Target, elongation factor Ts from a candidate-phyla bacterium: MAIKEDIQKLRLLTGAGVMDCKRALEEAGGDFEKAEALVRERGIVIAEKKEGRKTGAGLLKTYMHNNRVGVLLEIRAETDFAVHSEQFQELSHNVAMQIAAMDPKNVDELMEEPYIKDASLTVRDLVKQTMGKVGENITVERFCRYEL

Starting binder, a 67-residue minibinder: SRRRNRRLARRIRREIDRLIDRHPGDPELRLFRALFRKDIRRAGGANLERVLRRHEQFLRDYIARHQ

Predicted starting complex, target first:
Amino acid sequence: MAIKEDIQKLRLLTGAGVMDCKRALEEAGGDFEKAEALVRERGIVIAEKKEGRKTGAGLLKTYMHNNRVGVLLEIRAETDFAVHSEQFQELSHNVAMQIAAMDPKNVDELMEEPYIKDASLTVRDLVKQTMGKVGENITVERFCRYEL
Amino acid sequence: SRRRNRRLARRIRREIDRLIDRHPGDPELRLFRALFRKDIRRAGGANLERVLRRHEQFLRDYIARHQ
Repeated sequence: MAIKEDIQKLRLLTGAGVMDCKRALEEAGGDFEKAEALVRERGIVIAEKKEGRKTGAGLLKTYMHNNRVGVLLEIRAETDFAVHSEQFQELSHNVAMQIAAMDPKNVDELMEEPYIKDASLTVRDLVKQTMGKVGENITVERFCRYEL
Repeated sequence: SRRRNRRLARRIRREIDRLIDRHPGDPELRLFRALFRKDIRRAGGANLERVLRRHEQFLRDYIARHQ
């Protein structure tokens, strides 16, 4: 049995679901670093299997910083079920904040940026990890950023 | 007065830098610093005090949200 404290810590570090963290800790024999690597690697593998699938659902996410910088982001998933998930909502918010902070020229540049909250990941890696958690393809379609 | 405004600008700059040291990956703080630098550079004398008070309020609001 995985220790509840380690499961909670792994969830905070990776953003993965409780059961995925629990399984990774059990498979790693309680080795926290091995469990973390397993969770991150599995999210990428799952995401790669989902790439190319049609993303017909989605939302428009806004982010406004002190009425000085505004972002409008179109981000999509395969179904409304994924769009309403906590993981998708959190991804959408964090990507909008990344755009506000980093002022990328386009989606391709955004996807290759180091993620400001965890520079060991690119934004593309963050999206793939979320795809692994929700089990659906996710696409960042377009955005605009205004600054006064 | 010019002296008061310079002291206030230095205080705000130091507080932003201190917050960034404590939260190095916070995108909101990066925006605060970038926008503060732009606003101070562009402010005329008559506008400088207003700009400084606005940024002081932004920082107080940030701190209150993260207490």

Elongation factor Ts recharges the translation factor EF-Tu by helping it release GDP. The site on it combines three surfaces. Helical residues Met97, Ala100, Ala101 and Met102 give a mostly nonpolar patch. Strand residues Tyr63, His65, Arg68, Val69, Arg145 and Glu147 add aromatic, nonpolar and charged groups. Loop residues Asn66, Asp103, Ile116 and Lys117 lie around them.

The starting binder met this site mainly with its second helix. Pro27 lay against target Met97, Ile116 and Lys117, and Arg30 against Ile116. Leu31 covered His65, Ala100 and Ala101, while Phe32 also touched His65. Further along, Leu35 rested on Arg68, Val69 and Glu147, Lys38 formed a salt bridge with Glu147, and Asp39 formed one with Arg68. From the third helix, Phe58 reached Asn66.

The structures here are computer models, and every change in binding is a model's judgment of those predicted interfaces; nothing was measured. Each mutant is compared with the reference, meaning the best design up to that point.

### Mutant 1: E28G

This substitution on the second helix scored far below the reference, which stayed as it was. Glu28 had made only light contact with target Tyr63 and His65. With Gly28 the model could not place the residue reliably, so the contacts do not explain the size of the drop. Glycine makes helices more flexible, which may have contributed.

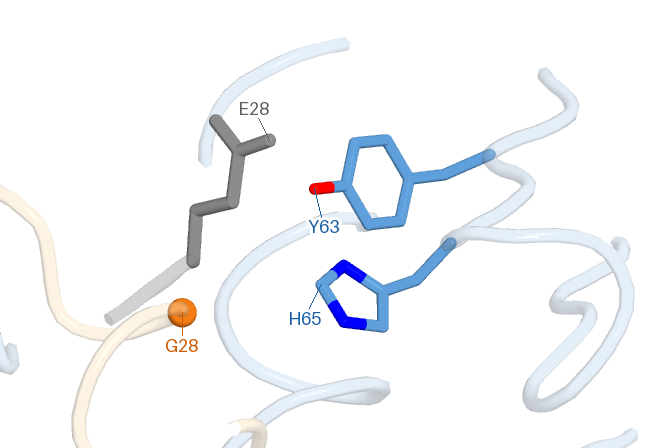
E28G beside target Tyr63 and His65, with the old side chain in gray, the new one in orange and the target's residues in blue. In every panel, a dashed line is a polar contact in that particular model; the text follows the consensus of the predictions, so the two can differ.

### Mutant 2: F58Q

Changing this third-helix residue is predicted to improve binding, and the mutant became the reference. Both Phe58 and Gln58 lay against target Asn66, so the contact partner did not change. What changed was the character of the side chain: a polar glutamine probably suits polar Asn66 better than a purely hydrocarbon ring does.

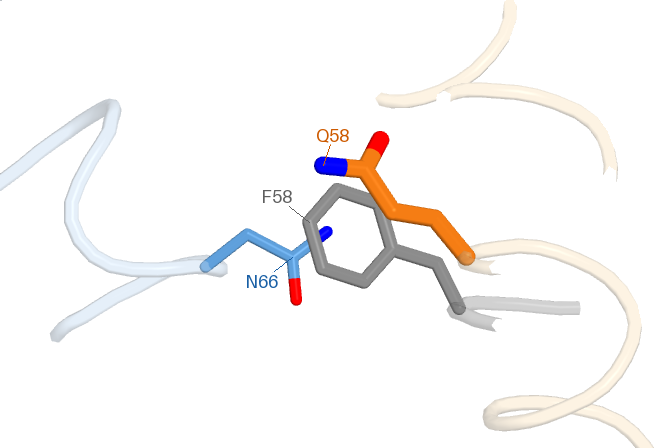
F58Q next to target Asn66.

### Mutant 3: D39Q

The modelled interface deteriorated with this second-helix substitution, and the reference was kept. Asp39 had formed a salt bridge with target Arg68. Glutamine is similar in character but carries no charge, and its position could not be modelled with confidence. Loss of the negative charge facing Arg68 is the likely reason.

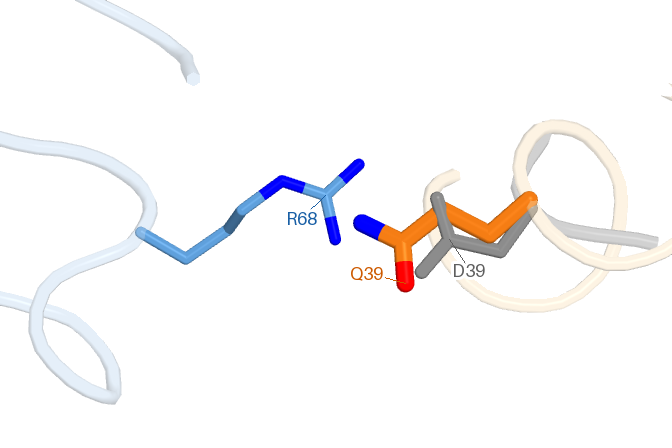
D39Q near target Arg68.

### Mutant 4: R30Y and L31V

Together, these neighboring second-helix substitutions came out ahead in the prediction, and the pair was carried forward as the new reference. Tyr30 lay against target Ile116, as Arg30 had, and also against Lys117. Val31 kept contact with His65 and Ala101, gained Met97 and gave up Ala100.

The binder also shifted its pose. The backbone of Gly25 now hydrogen-bonded to Lys117, Phe32 reached Asn66, and Ala34 touched Ala101. In exchange, Pro27 lost Ile116 and Lys117, and Leu35 lost Arg68. An aromatic ring at 30 and a smaller nonpolar side chain at 31 both seem compatible with this surface, but the gain cannot be divided between them.

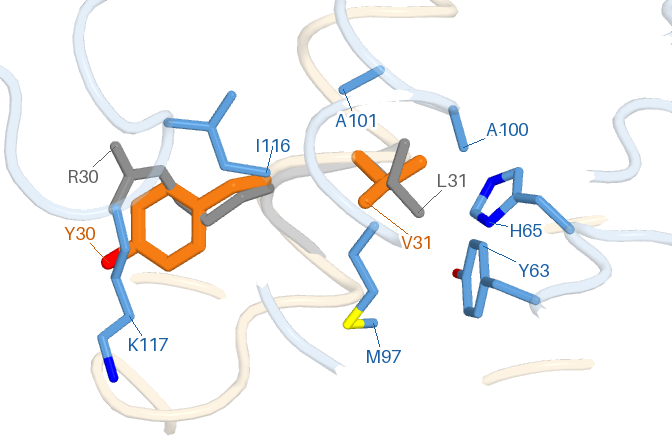
R30Y and L31V with target Tyr63, His65, Met97, Ala100, Ala101, Ile116 and Lys117.

### Mutant 5: L35E

This substitution, in the middle of the second helix, is predicted to impair binding severely; it was not kept. In the shifted pose, Leu35 had lain against target His65 and Ala101. Glu35 instead touched Val69 and formed a salt bridge with Arg145, but it also sat near Glu147, which has the same charge. Val31 gained contact with Tyr63, and Asp39 moved out of the neighborhood of Glu147. The new salt bridge apparently did not repay the cost of putting a charge where a nonpolar side chain had been.

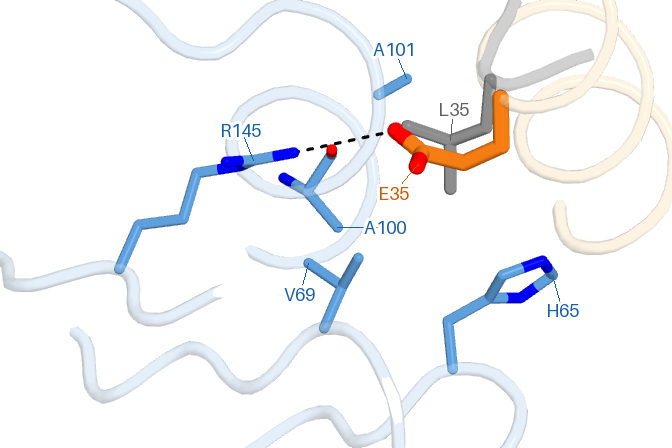
L35E among target His65, Val69, Ala100, Ala101 and Arg145.

### Mutant 6: R54Q

The modelled interaction got weaker with this third-helix substitution, so the reference did not change. Arg54 had lain along target Arg68 despite their matching positive charges. Gln54 kept that contact, removed the charge clash and added a hydrogen bond to Arg68. On paper those changes look favorable, and the contacts do not explain the loss.

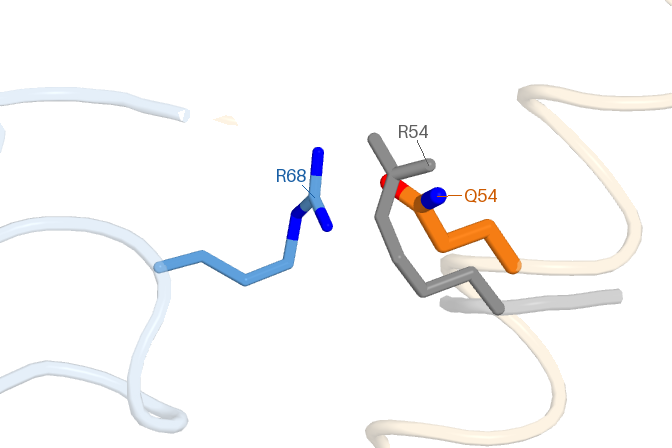
R54Q against target Arg68.

### Mutant 7: P27G

Near the start of the second helix, this substitution moved the prediction above the reference and was carried forward. Pro27 had rested on target Met97; Gly27 made only faint contact with Met97, Ile116 and Lys117. Its neighbor Val31, however, now also touched Tyr63 and Ala100. Removing the bulk of proline may have let the surrounding helix settle more closely, which would make this a gain from the neighbors and not from residue 27 itself.

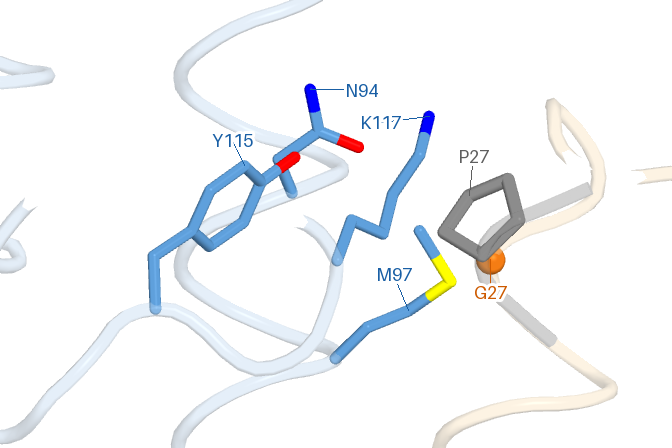
P27G with target Asn94, Met97, Tyr115 and Lys117.

### Mutant 8: L48M

This third-helix substitution left the prediction essentially unchanged, and the reference stood. Neither Leu48 nor Met48 held any lasting contact with the target. Exchanging one nonpolar side chain for another of similar size away from the interface would be expected to matter little.

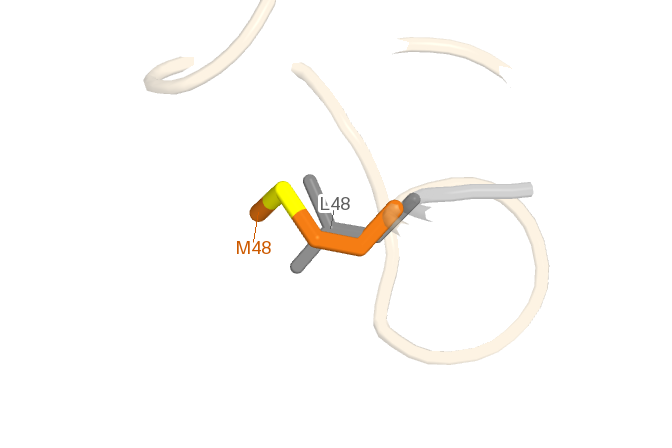
L48M, with no target residue close enough to be drawn.

### Mutant 9: Y30K, R33F and R54K

The three substitutions together scored far below the reference and were dropped. On the second helix, Lys30 still touched target Ile116 and hydrogen-bonded to its backbone, but it lost the contact Tyr30 had made with Lys117. Arg33 had only grazed Ile116, and Phe33 had no steady contact. On the third helix, Lys54 no longer held Arg68.

Some contacts were gained: Leu35 with Val69, Lys38 with Asp103 and Asp39 with Arg68, the last two as salt bridges. They did not rescue the mutant. Replacing an aromatic ring with a positive charge near Lys117 may have hurt, though the three changes cannot be separated.

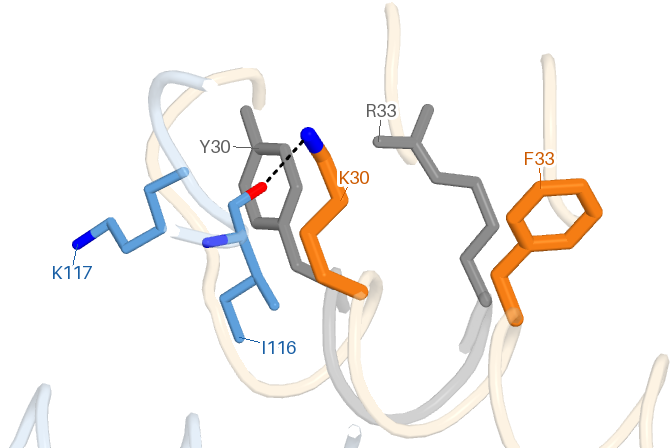
Y30K and R33F near target Ile116 and Lys117.

### Mutant 10: R54N and Q58Y

This pair on the third helix came out behind in the prediction, and the reference was retained. Asn54 lost the contact Arg54 had made with target Arg68. Gln58 had touched and hydrogen-bonded to Asn66; Tyr58 lay against both Asn66 and His65. Elsewhere, Val31 lost Ala100, and Phe32 lost His65 and Asn66. Asparagine's shorter side chain may explain the lost reach at 54, but this mutant alone does not show which substitution was responsible.

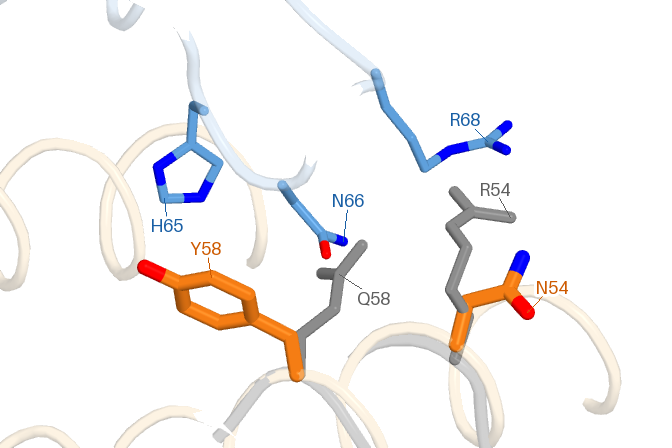
R54N and Q58Y with target His65, Asn66 and Arg68.

### Mutant 11: G25A

Binding is predicted to be about the same after this substitution in the loop before the second helix, and the reference stayed in place. The residue's backbone hydrogen-bonded to target Lys117 with either glycine or alanine. Because the side chain is not part of that bond, a small methyl group was probably easy to accommodate.

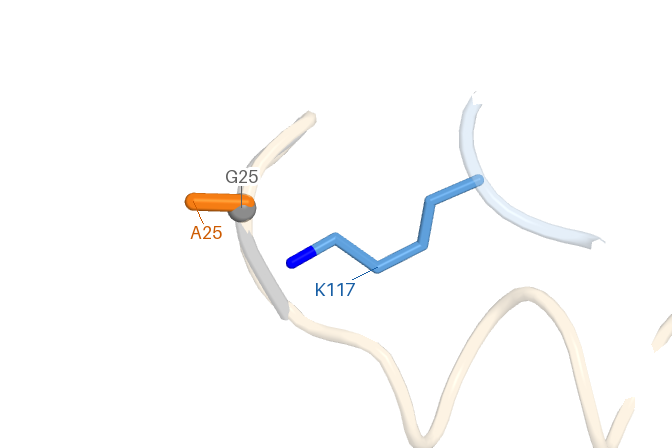
G25A beside target Lys117.

### Mutant 12: R54T

The modelled interface deteriorated with this single third-helix substitution, which was not adopted. Arg54 had lain along target Arg68, whereas Thr54 made no steady contact with the target. Threonine is much shorter, so lost reach is a plausible reason. Here, no other substitution shares the blame.

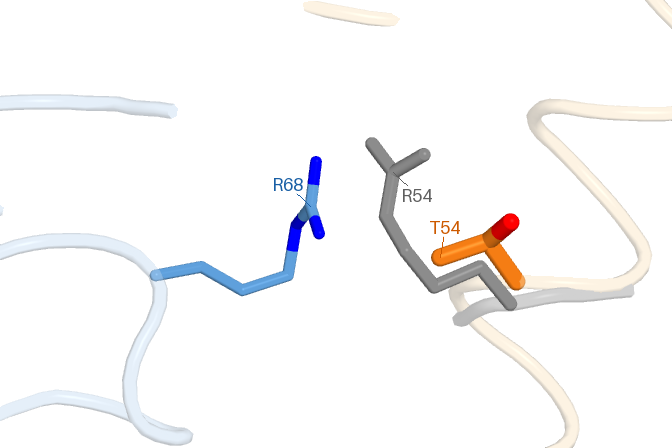
R54T near target Arg68.

### Mutant 13: A34V

This second-helix substitution scored level with the reference, which was therefore kept. Ala34 had touched target Ala101; the larger Val34 touched Ala101 and Met102. At the same time, Val31 lost Ala100, and Lys38 lost its salt bridge with Glu147. The added nonpolar contact may simply have been offset by those losses.

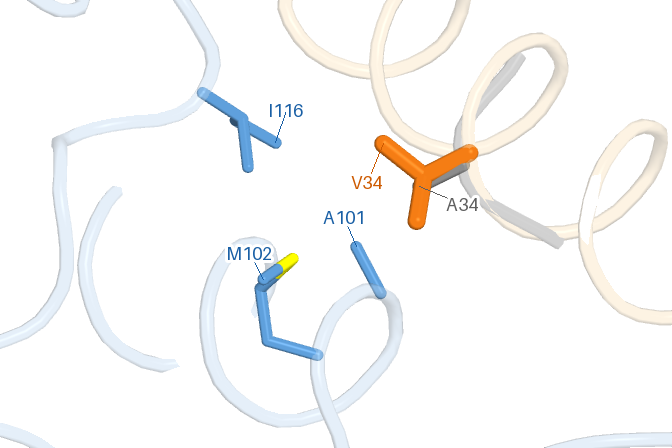
A34V with target Ala101, Met102 and Ile116.

### Mutant 14: E28D, Y30R and Q58R

Combined, these substitutions are predicted to impair binding greatly, and the reference was left alone. Asp28 lay against target Tyr63 and hydrogen-bonded to it, a firmer contact than Glu28 had made. Arg30 kept Tyr30's contacts with Ile116 and Lys117. On the third helix, Arg58 gave up the hydrogen bond to Asn66 and lay against the like-charged Arg68.

Other changes included the loss of the Gly25 backbone hydrogen bond to Lys117 and of Phe32's contact with Asn66, while Arg54 moved away from Arg68. Adding positive charge near Lys117 and Arg68 is a likely problem, but no one substitution can be singled out.

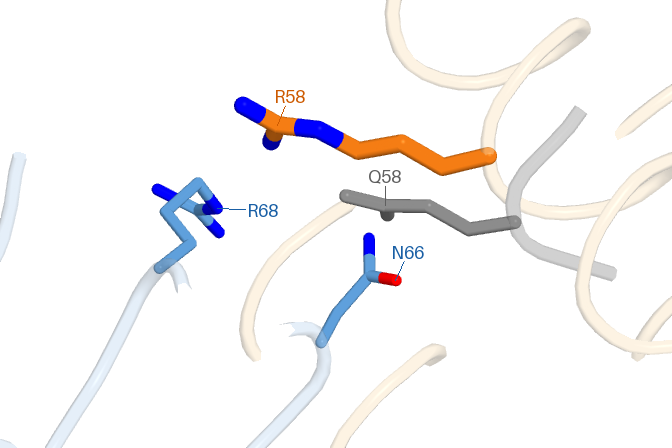
Q58R beside target Asn66 and Arg68.

### Mutant 15: F32A, L48M and Q58Y

This combination is predicted to improve binding, and it became the reference. On the second helix, Phe32 had lain against target His65 and Asn66; Ala32 only brushed His65. On the third, Tyr58 covered both of those residues, though Gln58's hydrogen bond to Asn66 was gone. Leu35 also gained Val69, and Met48 remained clear of the target.

One aromatic side chain seems to have taken over from another, with the smaller Ala32 perhaps leaving it room. L48M had made no difference alone, so the gain more likely lies with F32A and Q58Y, whose shares remain unknown.

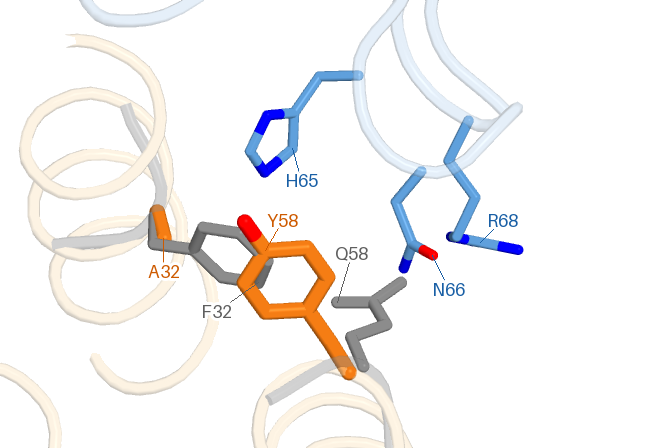
F32A and Q58Y around target His65, Asn66 and Arg68.

### Mutant 16: R33Y, L35Y and R54V

The modelled interaction got much weaker with these three substitutions, and the reference was unchanged. Tyr33 made no steady contact. Tyr35 lost target His65 and Ala101, kept Val69, and gained Arg68 along with hydrogen bonds to Arg68 and the backbone of Leu148. Val54 made only slight contact with Asn66 and Arg68.

Lys38 gained a salt bridge with Asp103 and contact with Glu147, and Arg42 formed a salt bridge with Glu147. Even so, the prediction fell. The larger, more polar Tyr35 may fit the nonpolar patch poorly, but the loss belongs to the group.

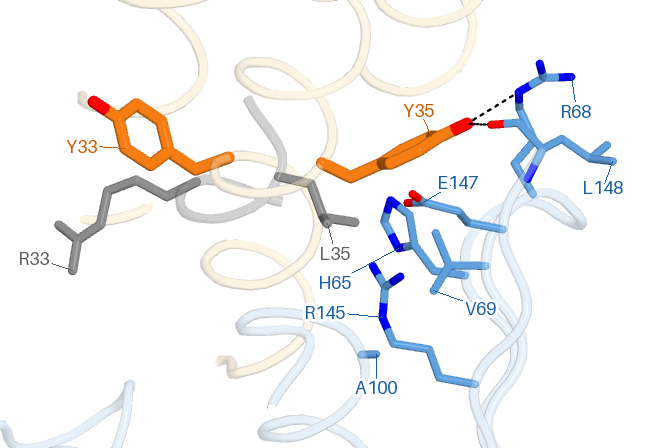
R33Y and L35Y with target His65, Arg68, Val69, Ala100, Arg145, Glu147 and Leu148.

### The best design

Mutant 15 finished as the overall best, predicted to bind far better than the starting design. It carries P27G, R30Y, L31V, F32A, L48M and F58Y.

Best binder: SRRRNRRLARRIRREIDRLIDRHPGDGELYVARALFRKDIRRAGGANMERVLRRHEQYLRDYIARHQ

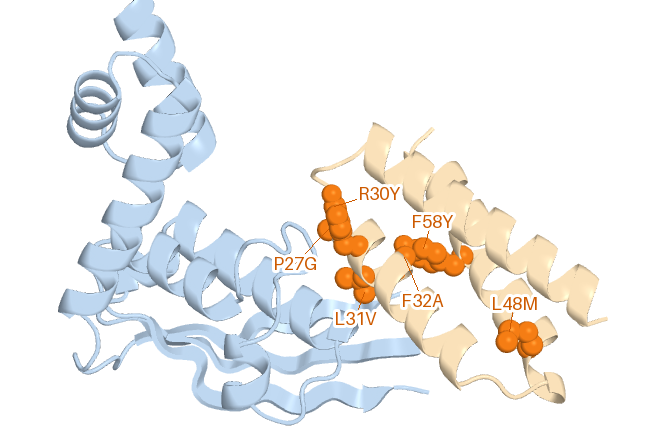
The whole complex, with the target in pale blue, the binder in pale orange and the side chains that differ from the start as orange spheres.

### What this target wants from a binder

The predictions favor a second helix with a nonpolar face. Val31 covers Tyr63, His65, Met97, Ala100 and Ala101, and Leu35 covers His65, Val69 and Ala101. Position 35 should stay nonpolar: glutamate alone was very costly, and tyrosine appeared in a mutant that fell just as badly. Tyr30 suits Ile116 and Lys117, while lysine and arginine there appeared only in losing combinations. Tyr30 and Val31 arrived together, so their separate value is unproven.

Small residues help where neighbors need space. Gly27 earned its place alone; Ala32 did so only alongside Tyr58. At 58, glutamine beat phenylalanine directly, and tyrosine over His65 and Asn66 did well with Ala32 but not with Asn54. Arginine there is best avoided, given its poor showing in company and its closeness to Arg68.

Arg54 should be kept, although its value is hard to explain: glutamine and threonine each lowered the prediction alone, and every combination that replaced it also lost. Glu28 should stay too, since glycine was very damaging. Asp39 is worth keeping, as removing its charge hurt in the starting pose. Lys38, never varied, pairs with Glu147. Positions 25, 34 and 48 tolerated the conservative changes tried and are the freest to vary.